# Shaping a minibinder against NapG

A leucine on a short helix offers its greasy side chain beside a hydrophobic patch of strands on the target, the ferredoxin-type protein NapG of Escherichia coli. All structures and binding outcomes here are computed, not measured in a laboratory.

Target sequence: SGVRLRPPGAINENAFASACVRCGQCVQACPYDTLKLATLASGLSAGTPYFVARDIPCEMCEDIPCAKVCPSGALDREIESIDDARMGLAVLVDQENCLNFQGLRCDVCYRECPKIDEAITLELERNTRTGKHARFLPTVHSDACTGCGKCEKVCVLEQPAIKVLPLSLAKGELGHHYRFGWLEGNNGKS

Starting minibinder, 84 residues: GLDKEKLREIFRKMREILKREGDAEEELRLIERLAELVEKSMDDEEFYREFEEIIEKLGELVAKRDDEELRELYYRMVMEVMSQ

Here is the predicted structure of the unmutated complex.
Amino acid sequence: SGVRLRPPGAINENAFASACVRCGQCVQACPYDTLKLATLASGLSAGTPYFVARDIPCEMCEDIPCAKVCPSGALDREIESIDDARMGLAVLVDQENCLNFQGLRCDVCYRECPKIDEAITLELERNTRTGKHARFLPTVHSDACTGCGKCEKVCVLEQPAIKVLPLSLAKGELGHHYRFGWLEGNNGKS
Amino acid sequence: GLDKEKLREIFRKMREILKREGDAEEELRLIERLAELVEKSMDDEEFYREFEEIIEKLGELVAKRDDEELRELYYRMVMEVMSQ
């Protein structure tokens, strides 16, 4: 199961279904089979493009072929860089099961992020009194995350502890350090 | 679709936390409406649109609270609803 995300360059969801002409050209243009067309069961969204990060994430193509072929502007052809895409925001939805929150060493979501050290960091948490039980917590930075979904795809858990959500549901503000279940004190960008 | 039993447990836990923290009339009202929608178990697009709108509003209120457990429950709820 998984959350449906729009391709890079998509306009706001409230306007997307009316703007999309359901031509399928973006799906044909995607070289990685990431994009699919919603079926008739999707109601008003039928025929519109989406992907599921855990299935096949977006590869963040530099030339953005899916947006460049869109005839209606539902995908913004004028997007200048794939780095400006905001397909969603990665969130640590399950800290209880994340290996790093349990004190183990895992780095696959961090290592596989195309914007490593900009969109995702491993933040050290230690007991300041003793220095023991240090953890390296995956932390997503909303101003750089494109929502491509590679972190969700590679999570080693059967149910990924990190997932990409639509921006409306992710509840992080742009330009702030956001860490589900690990709140920054006065150090964050506020 | 929806895993009603899991959602009922999530709502129960969220209500417990919110009642303990107080000043949560709007959050509790939204959770009550979500619970009503879960029990209707409808399959049309208007139902899912209302569901998402309420979840989005609840998320705005939850985000303002400094409560890790409440935030985790919110995301678990989102995943249960958004899973197909």

That leucine is NapG Leu169. Binder helix 4 meets it with Val78 and Met82 and lays Tyr75 across the neighboring patch, while helix 3 contributes Glu45 and Glu56. Each candidate is made from, and compared with, the template, meaning the best design so far.

## G59E

Binder Gly59, in helix 3, has no lasting target contact. Before I order G59E, does it hurt binding?

Result: Yes, predicted binding suffers, and Gly59 stays. The candidate cannot be placed reliably on NapG, so contacts offer no explanation.

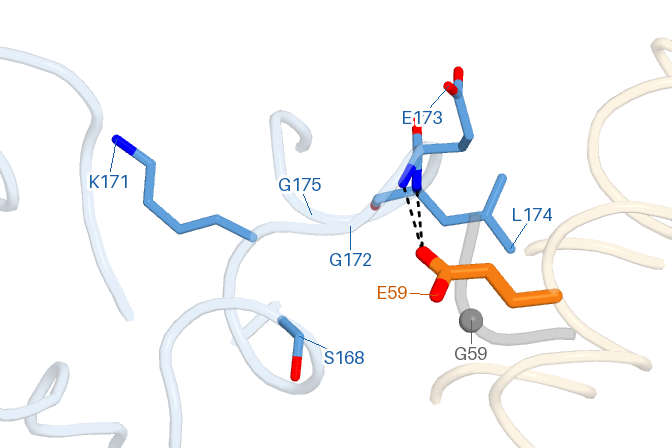
G59E near NapG Ser168, Lys171 and Glu173, with the old side chain gray, the new one orange and target residues blue. These views use one predicted model apiece and draw its polar contacts as dashes; the description keeps to bonds found in a majority of the models.

## E60D

Binder Glu60, in helix 3, grazes NapG Lys171. Which binds more strongly, E60D or the template?

Result: The candidate is predicted stronger and becomes the template. Asp60 forms a salt bridge with Lys171, probably because the shorter side chain positions its charge better.

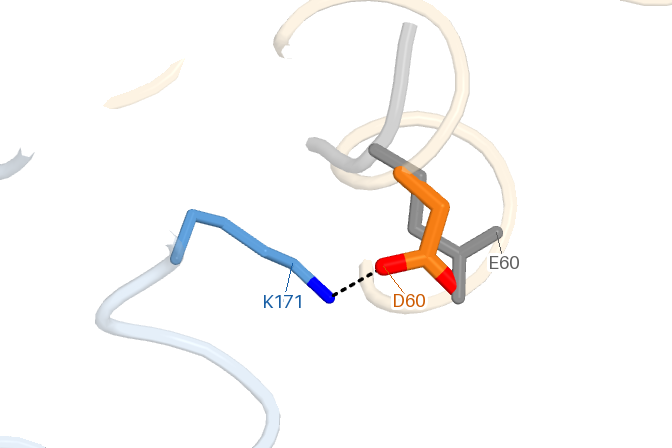
E60D beside NapG Lys171.

## M79V

Binder Met79, in helix 4, rests against NapG Val93. Does M79V weaken or strengthen the grip?

Result: It strengthens the modelled grip and is kept. Val79 touches both Val93 and Lys163 of NapG, suggesting that a compact, branched hydrophobe suits these strands.

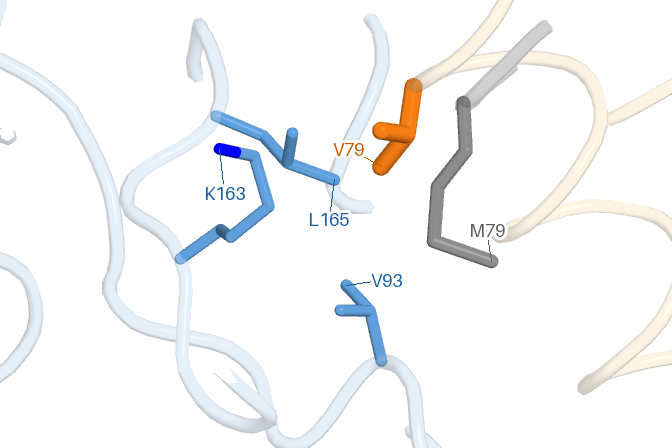
M79V with NapG Val93, Lys163 and Leu165.

## E72Q

Binder Glu72, in helix 4, only brushes NapG Gln95. I need a binder at least as good as the template: does E72Q clear that bar?

Result: Yes, it is predicted to surpass it and carries forward. Gln72 lies against Gln95 and hydrogen-bonds to the target backbone at Leu92 and Gln95. An amide can donate hydrogen bonds where a carboxylate cannot, which likely explains the gain.

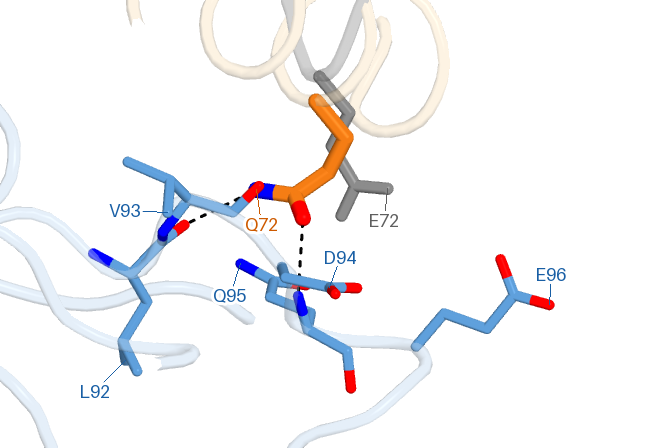
E72Q with NapG Leu92 through Glu96.

## K64E

Binder Lys64, in helix 3, has no regular partner on NapG. Would ordering K64E cost me binding?

Result: No, it is computed to be essentially neutral, and the template stands. Glu64 also finds no partner, so the charge here seems to matter little.

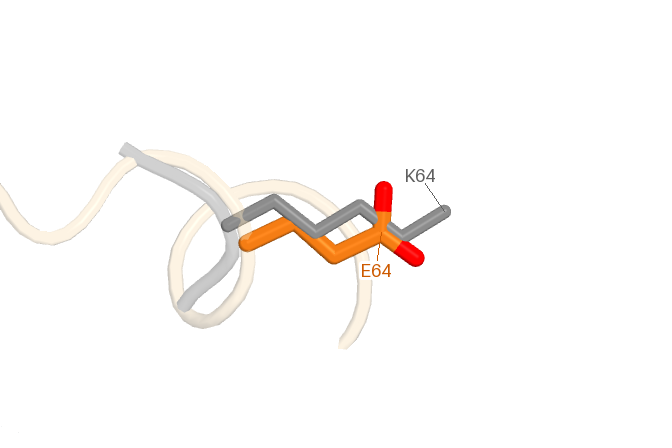
K64E, with no target residue close enough to draw.

## D44P/I55A

In binder helix 3, Asp44 makes no persistent target contact and Ile55 skims NapG Leu169. How does D44P/I55A rank against the template?

Result: The candidate is predicted to bind more strongly, and both mutations are kept. Their own contacts are unchanged, but binder Tyr75 gains a hydrogen bond to NapG Tyr178. Proline might steady the helix start, or alanine ease crowding; neither can be credited alone.

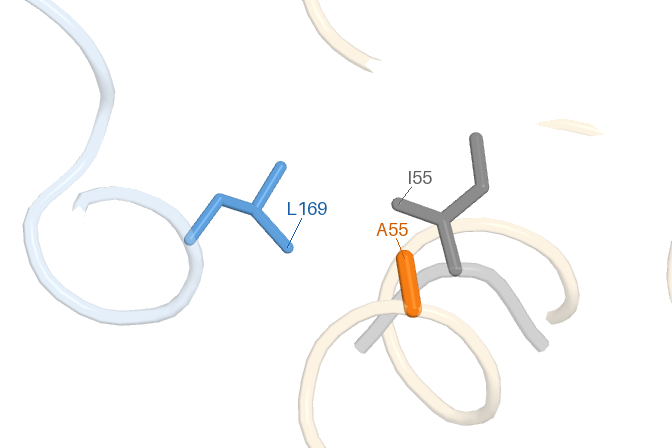
I55A beside NapG Leu169.

## A55V/E68V

Binder Ala55 grazes NapG Leu169, and Glu68, in helix 4, hydrogen-bonds to NapG Gln95. Could you advise whether A55V/E68V loosens or tightens the grip?

Result: Neither; the predicted grip is essentially unchanged, and the template stays. Val55 makes only glancing contact, while Val68 meets NapG Phe180 and Trp182. New hydrophobic contact may offset the lost hydrogen bonds.

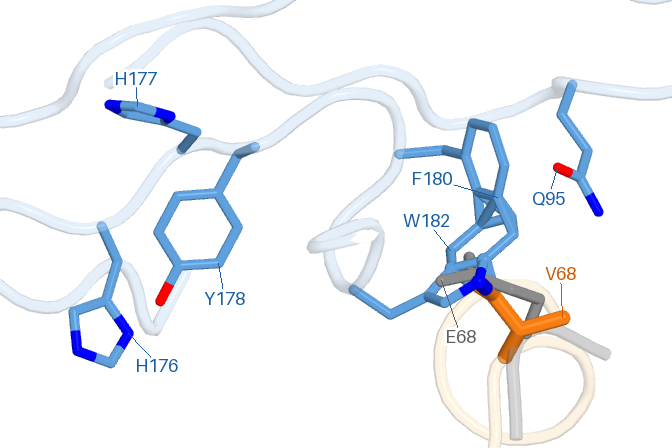
E68V with NapG Gln95, Phe180 and Trp182.

## Q72F/S83L

Binder Gln72 bonds to the target backbone at Leu92, Asp94 and Gln95, and Ser83, ending helix 4, pairs backbones with NapG Gly2. Does Q72F/S83L at least match the template?

Result: No, its predicted binding falls far short, and it is dropped. Phe72 touches NapG Gln95, Glu96 and Phe180, and Leu83 scarcely reaches NapG Ser1. Both positions lose hydrogen bonds, so either could be responsible.

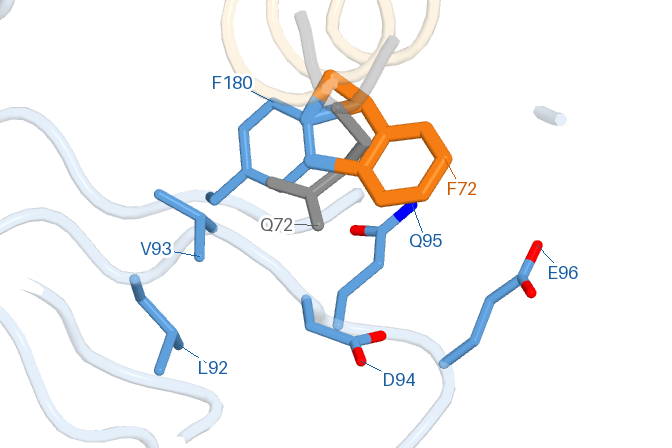
Q72F with NapG Gln95, Glu96 and Phe180.

## A55Y

Binder Ala55 only just reaches NapG Leu169. Before A55Y goes on the order sheet, does it hurt?

Result: Yes, predicted binding suffers badly, so Ala55 remains. Tyr55 presses against Leu169, but binder Glu56 loses its contacts with NapG Ser168 and Lys171. The large ring may wedge helix 3 out of position.

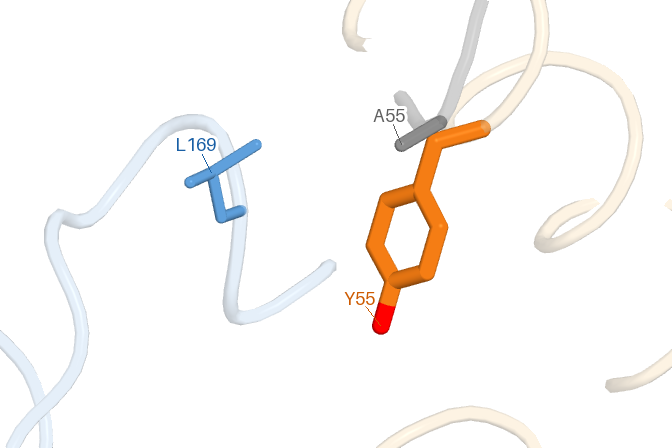
A55Y beside NapG Leu169.

## D60Y

Binder Asp60 forms the salt bridge with NapG Lys171. Which binds more strongly, D60Y or the template?

Result: Neither; they are modelled as equivalent, and Asp60 stays. Tyr60 lies against NapG Gly172 and Glu173, which, with new contacts elsewhere, may compensate for the lost bridge.

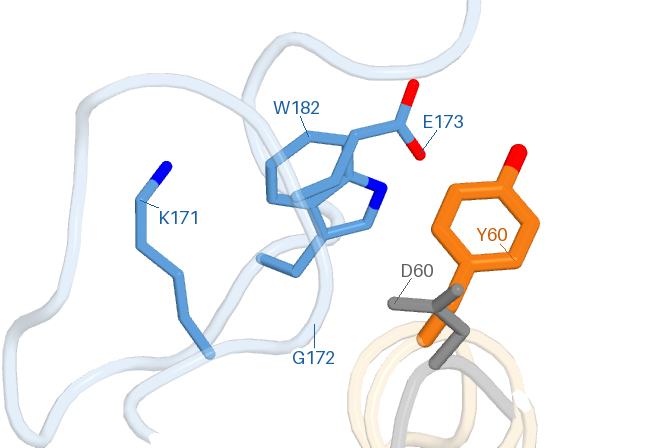
D60Y with NapG Lys171, Gly172 and Glu173.

## D66G

Binder Asp66, in the loop before helix 4, has no consistent target contact. Does D66G weaken or strengthen the hold?

Result: It slightly strengthens the predicted hold and joins the template. Gly66 has no steady partner either, and contacts elsewhere are both gained and lost. A more flexible loop may let the helices settle differently.

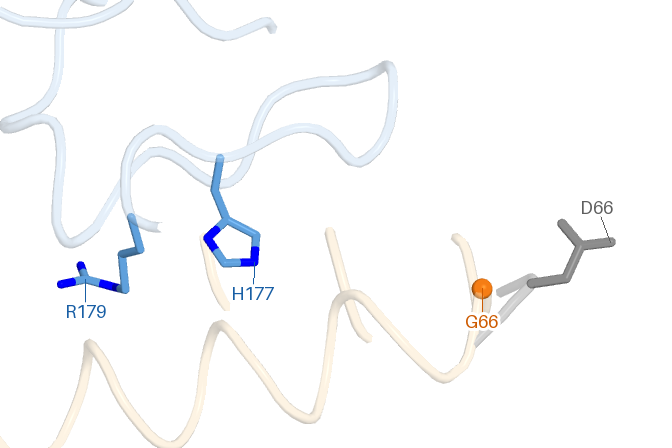
D66G near NapG His177 and Arg179.

## Q72N/V78M

Binder Gln72 bonds to the target backbone at Leu92 and Gln95, while Val78 nestles against NapG Leu165 and Leu169. Does Q72N/V78M clear the template's bar?

Result: No, it is predicted to fall far below and is set aside. The binder shifts, Asn72 hardly reaches Gln95, and Met78 keeps only Leu169. Asparagine may be too short, methionine too long, or both.

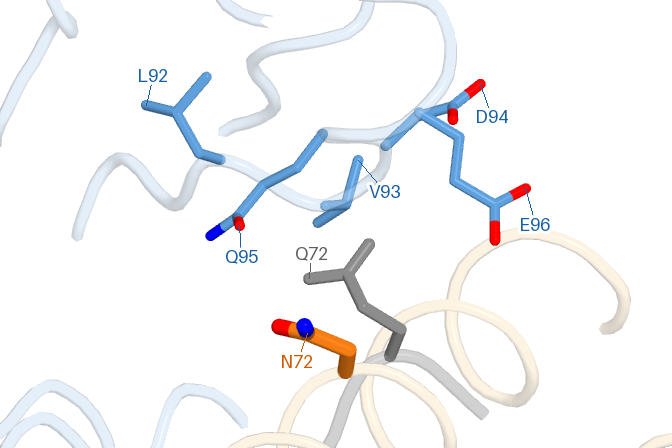
Q72N with NapG Leu92 through Glu96.

## Y75A

Binder Tyr75 covers NapG Val91, Val93, Leu165 and Ala170, and hydrogen-bonds to the Ala170 backbone. If I order Y75A, will binding suffer?

Result: Yes, predicted binding drops sharply, and Tyr75 is retained. Ala75 touches only Val93, and the binder moves. The ring and its hydroxyl appear to anchor the interface.

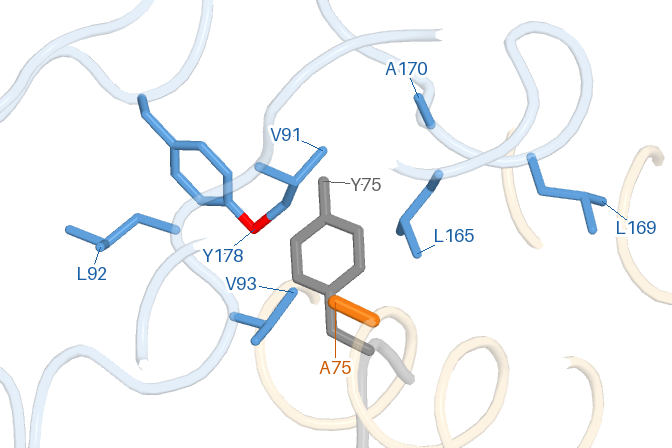
Y75A with NapG Val91, Val93, Leu165 and Ala170.

## S83L/Q84H

Through their backbones, binder Ser83 bonds to NapG Ser1 and Gly2, and terminal Gln84 to NapG Arg4. How does S83L/Q84H rank against the template?

Result: The template is predicted to bind far more strongly and stays. The pose changes, Leu83 merely leans on Gly2, and His84 has no stable contact. The new side chains may prevent close backbone pairing, though neither is tested alone.

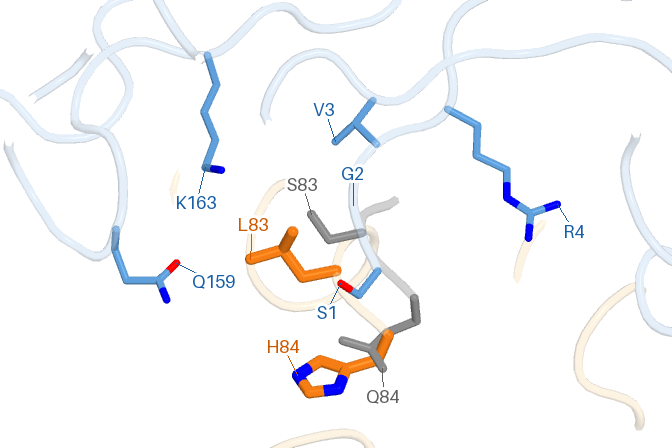
S83L/Q84H with NapG Ser1 through Arg4.

## D60W

Binder Asp60 pairs its charge with NapG Lys171. Could you tell me whether D60W weakens or strengthens the grip?

Result: It weakens the computed grip and is not kept. Trp60 contacts NapG Lys171, His177 and Tyr178, but the bridge goes, as does the bond from binder Glu52 to NapG Ser168. Since tyrosine is tolerated, tryptophan's extra bulk is a likelier cause than lost charge alone.

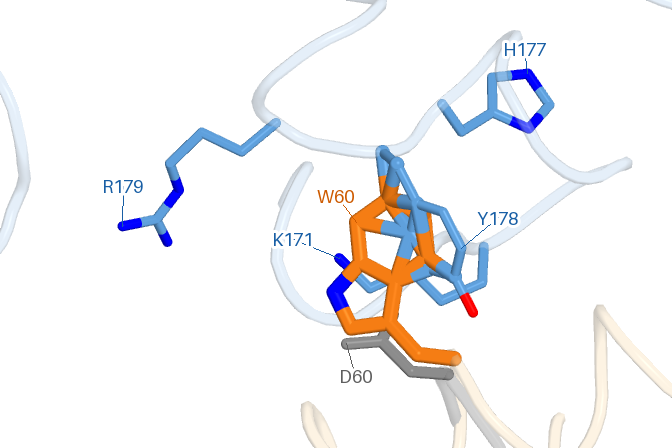
D60W with NapG Lys171, His177 and Tyr178.

## E45L

Binder Glu45, early in helix 3, sits against NapG Ser45. Is E45L at least as good as the template?

Result: Yes, it matches it in predicted binding, but does not replace it. Leu45 meets NapG Leu44 instead, suggesting that this target loop accepts either polar or greasy partners.

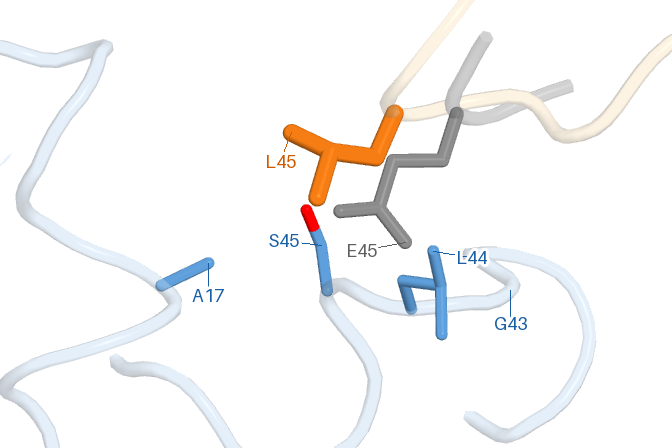
E45L with NapG Gly43, Leu44 and Ser45.

## What does NapG want from a binder?

The best design overall carries D44P/I55A/E60D/D66G/E72Q/M79V. It is predicted to bind far better than the start, with a confidently modelled interface.

Final sequence: GLDKEKLREIFRKMREILKREGDAEEELRLIERLAELVEKSMDPEEFYREFEEIAEKLGDLVAKRGDEELRQLYYRMVVEVMSQ

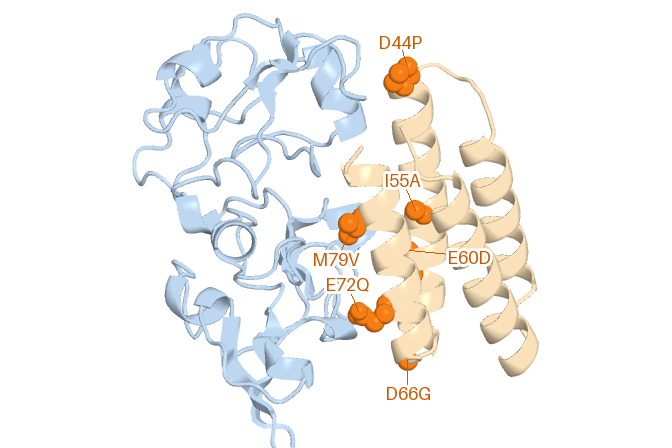
The final complex, with NapG pale blue, the binder pale orange and side chains that differ from the start as orange spheres.

The predictions favor a hydrophobic face on binder helix 4, with aromatic Tyr75 as the anchor, compact Val79 on the strands, and Val78 and Met82 against NapG Leu169. Around it they favor polar groups with suitable reach: binder Gln72 for the target backbone, and Asp60 for NapG Lys171, although tyrosine does about as well there. Glycine in the binder loop at 66 helps slightly, while positions 45 and 64 tolerate the changes tried.

The predictions disfavor trimming binder Tyr75 to alanine, and placing glutamate at 59, tyrosine at 55 or tryptophan at 60. On the less direct evidence of paired mutations, they also favor keeping Pro44 with a small residue at 55, leaving Gln72 and Val78 intact, and preserving Ser83 and Gln84, whose backbones bond to the start of the target chain.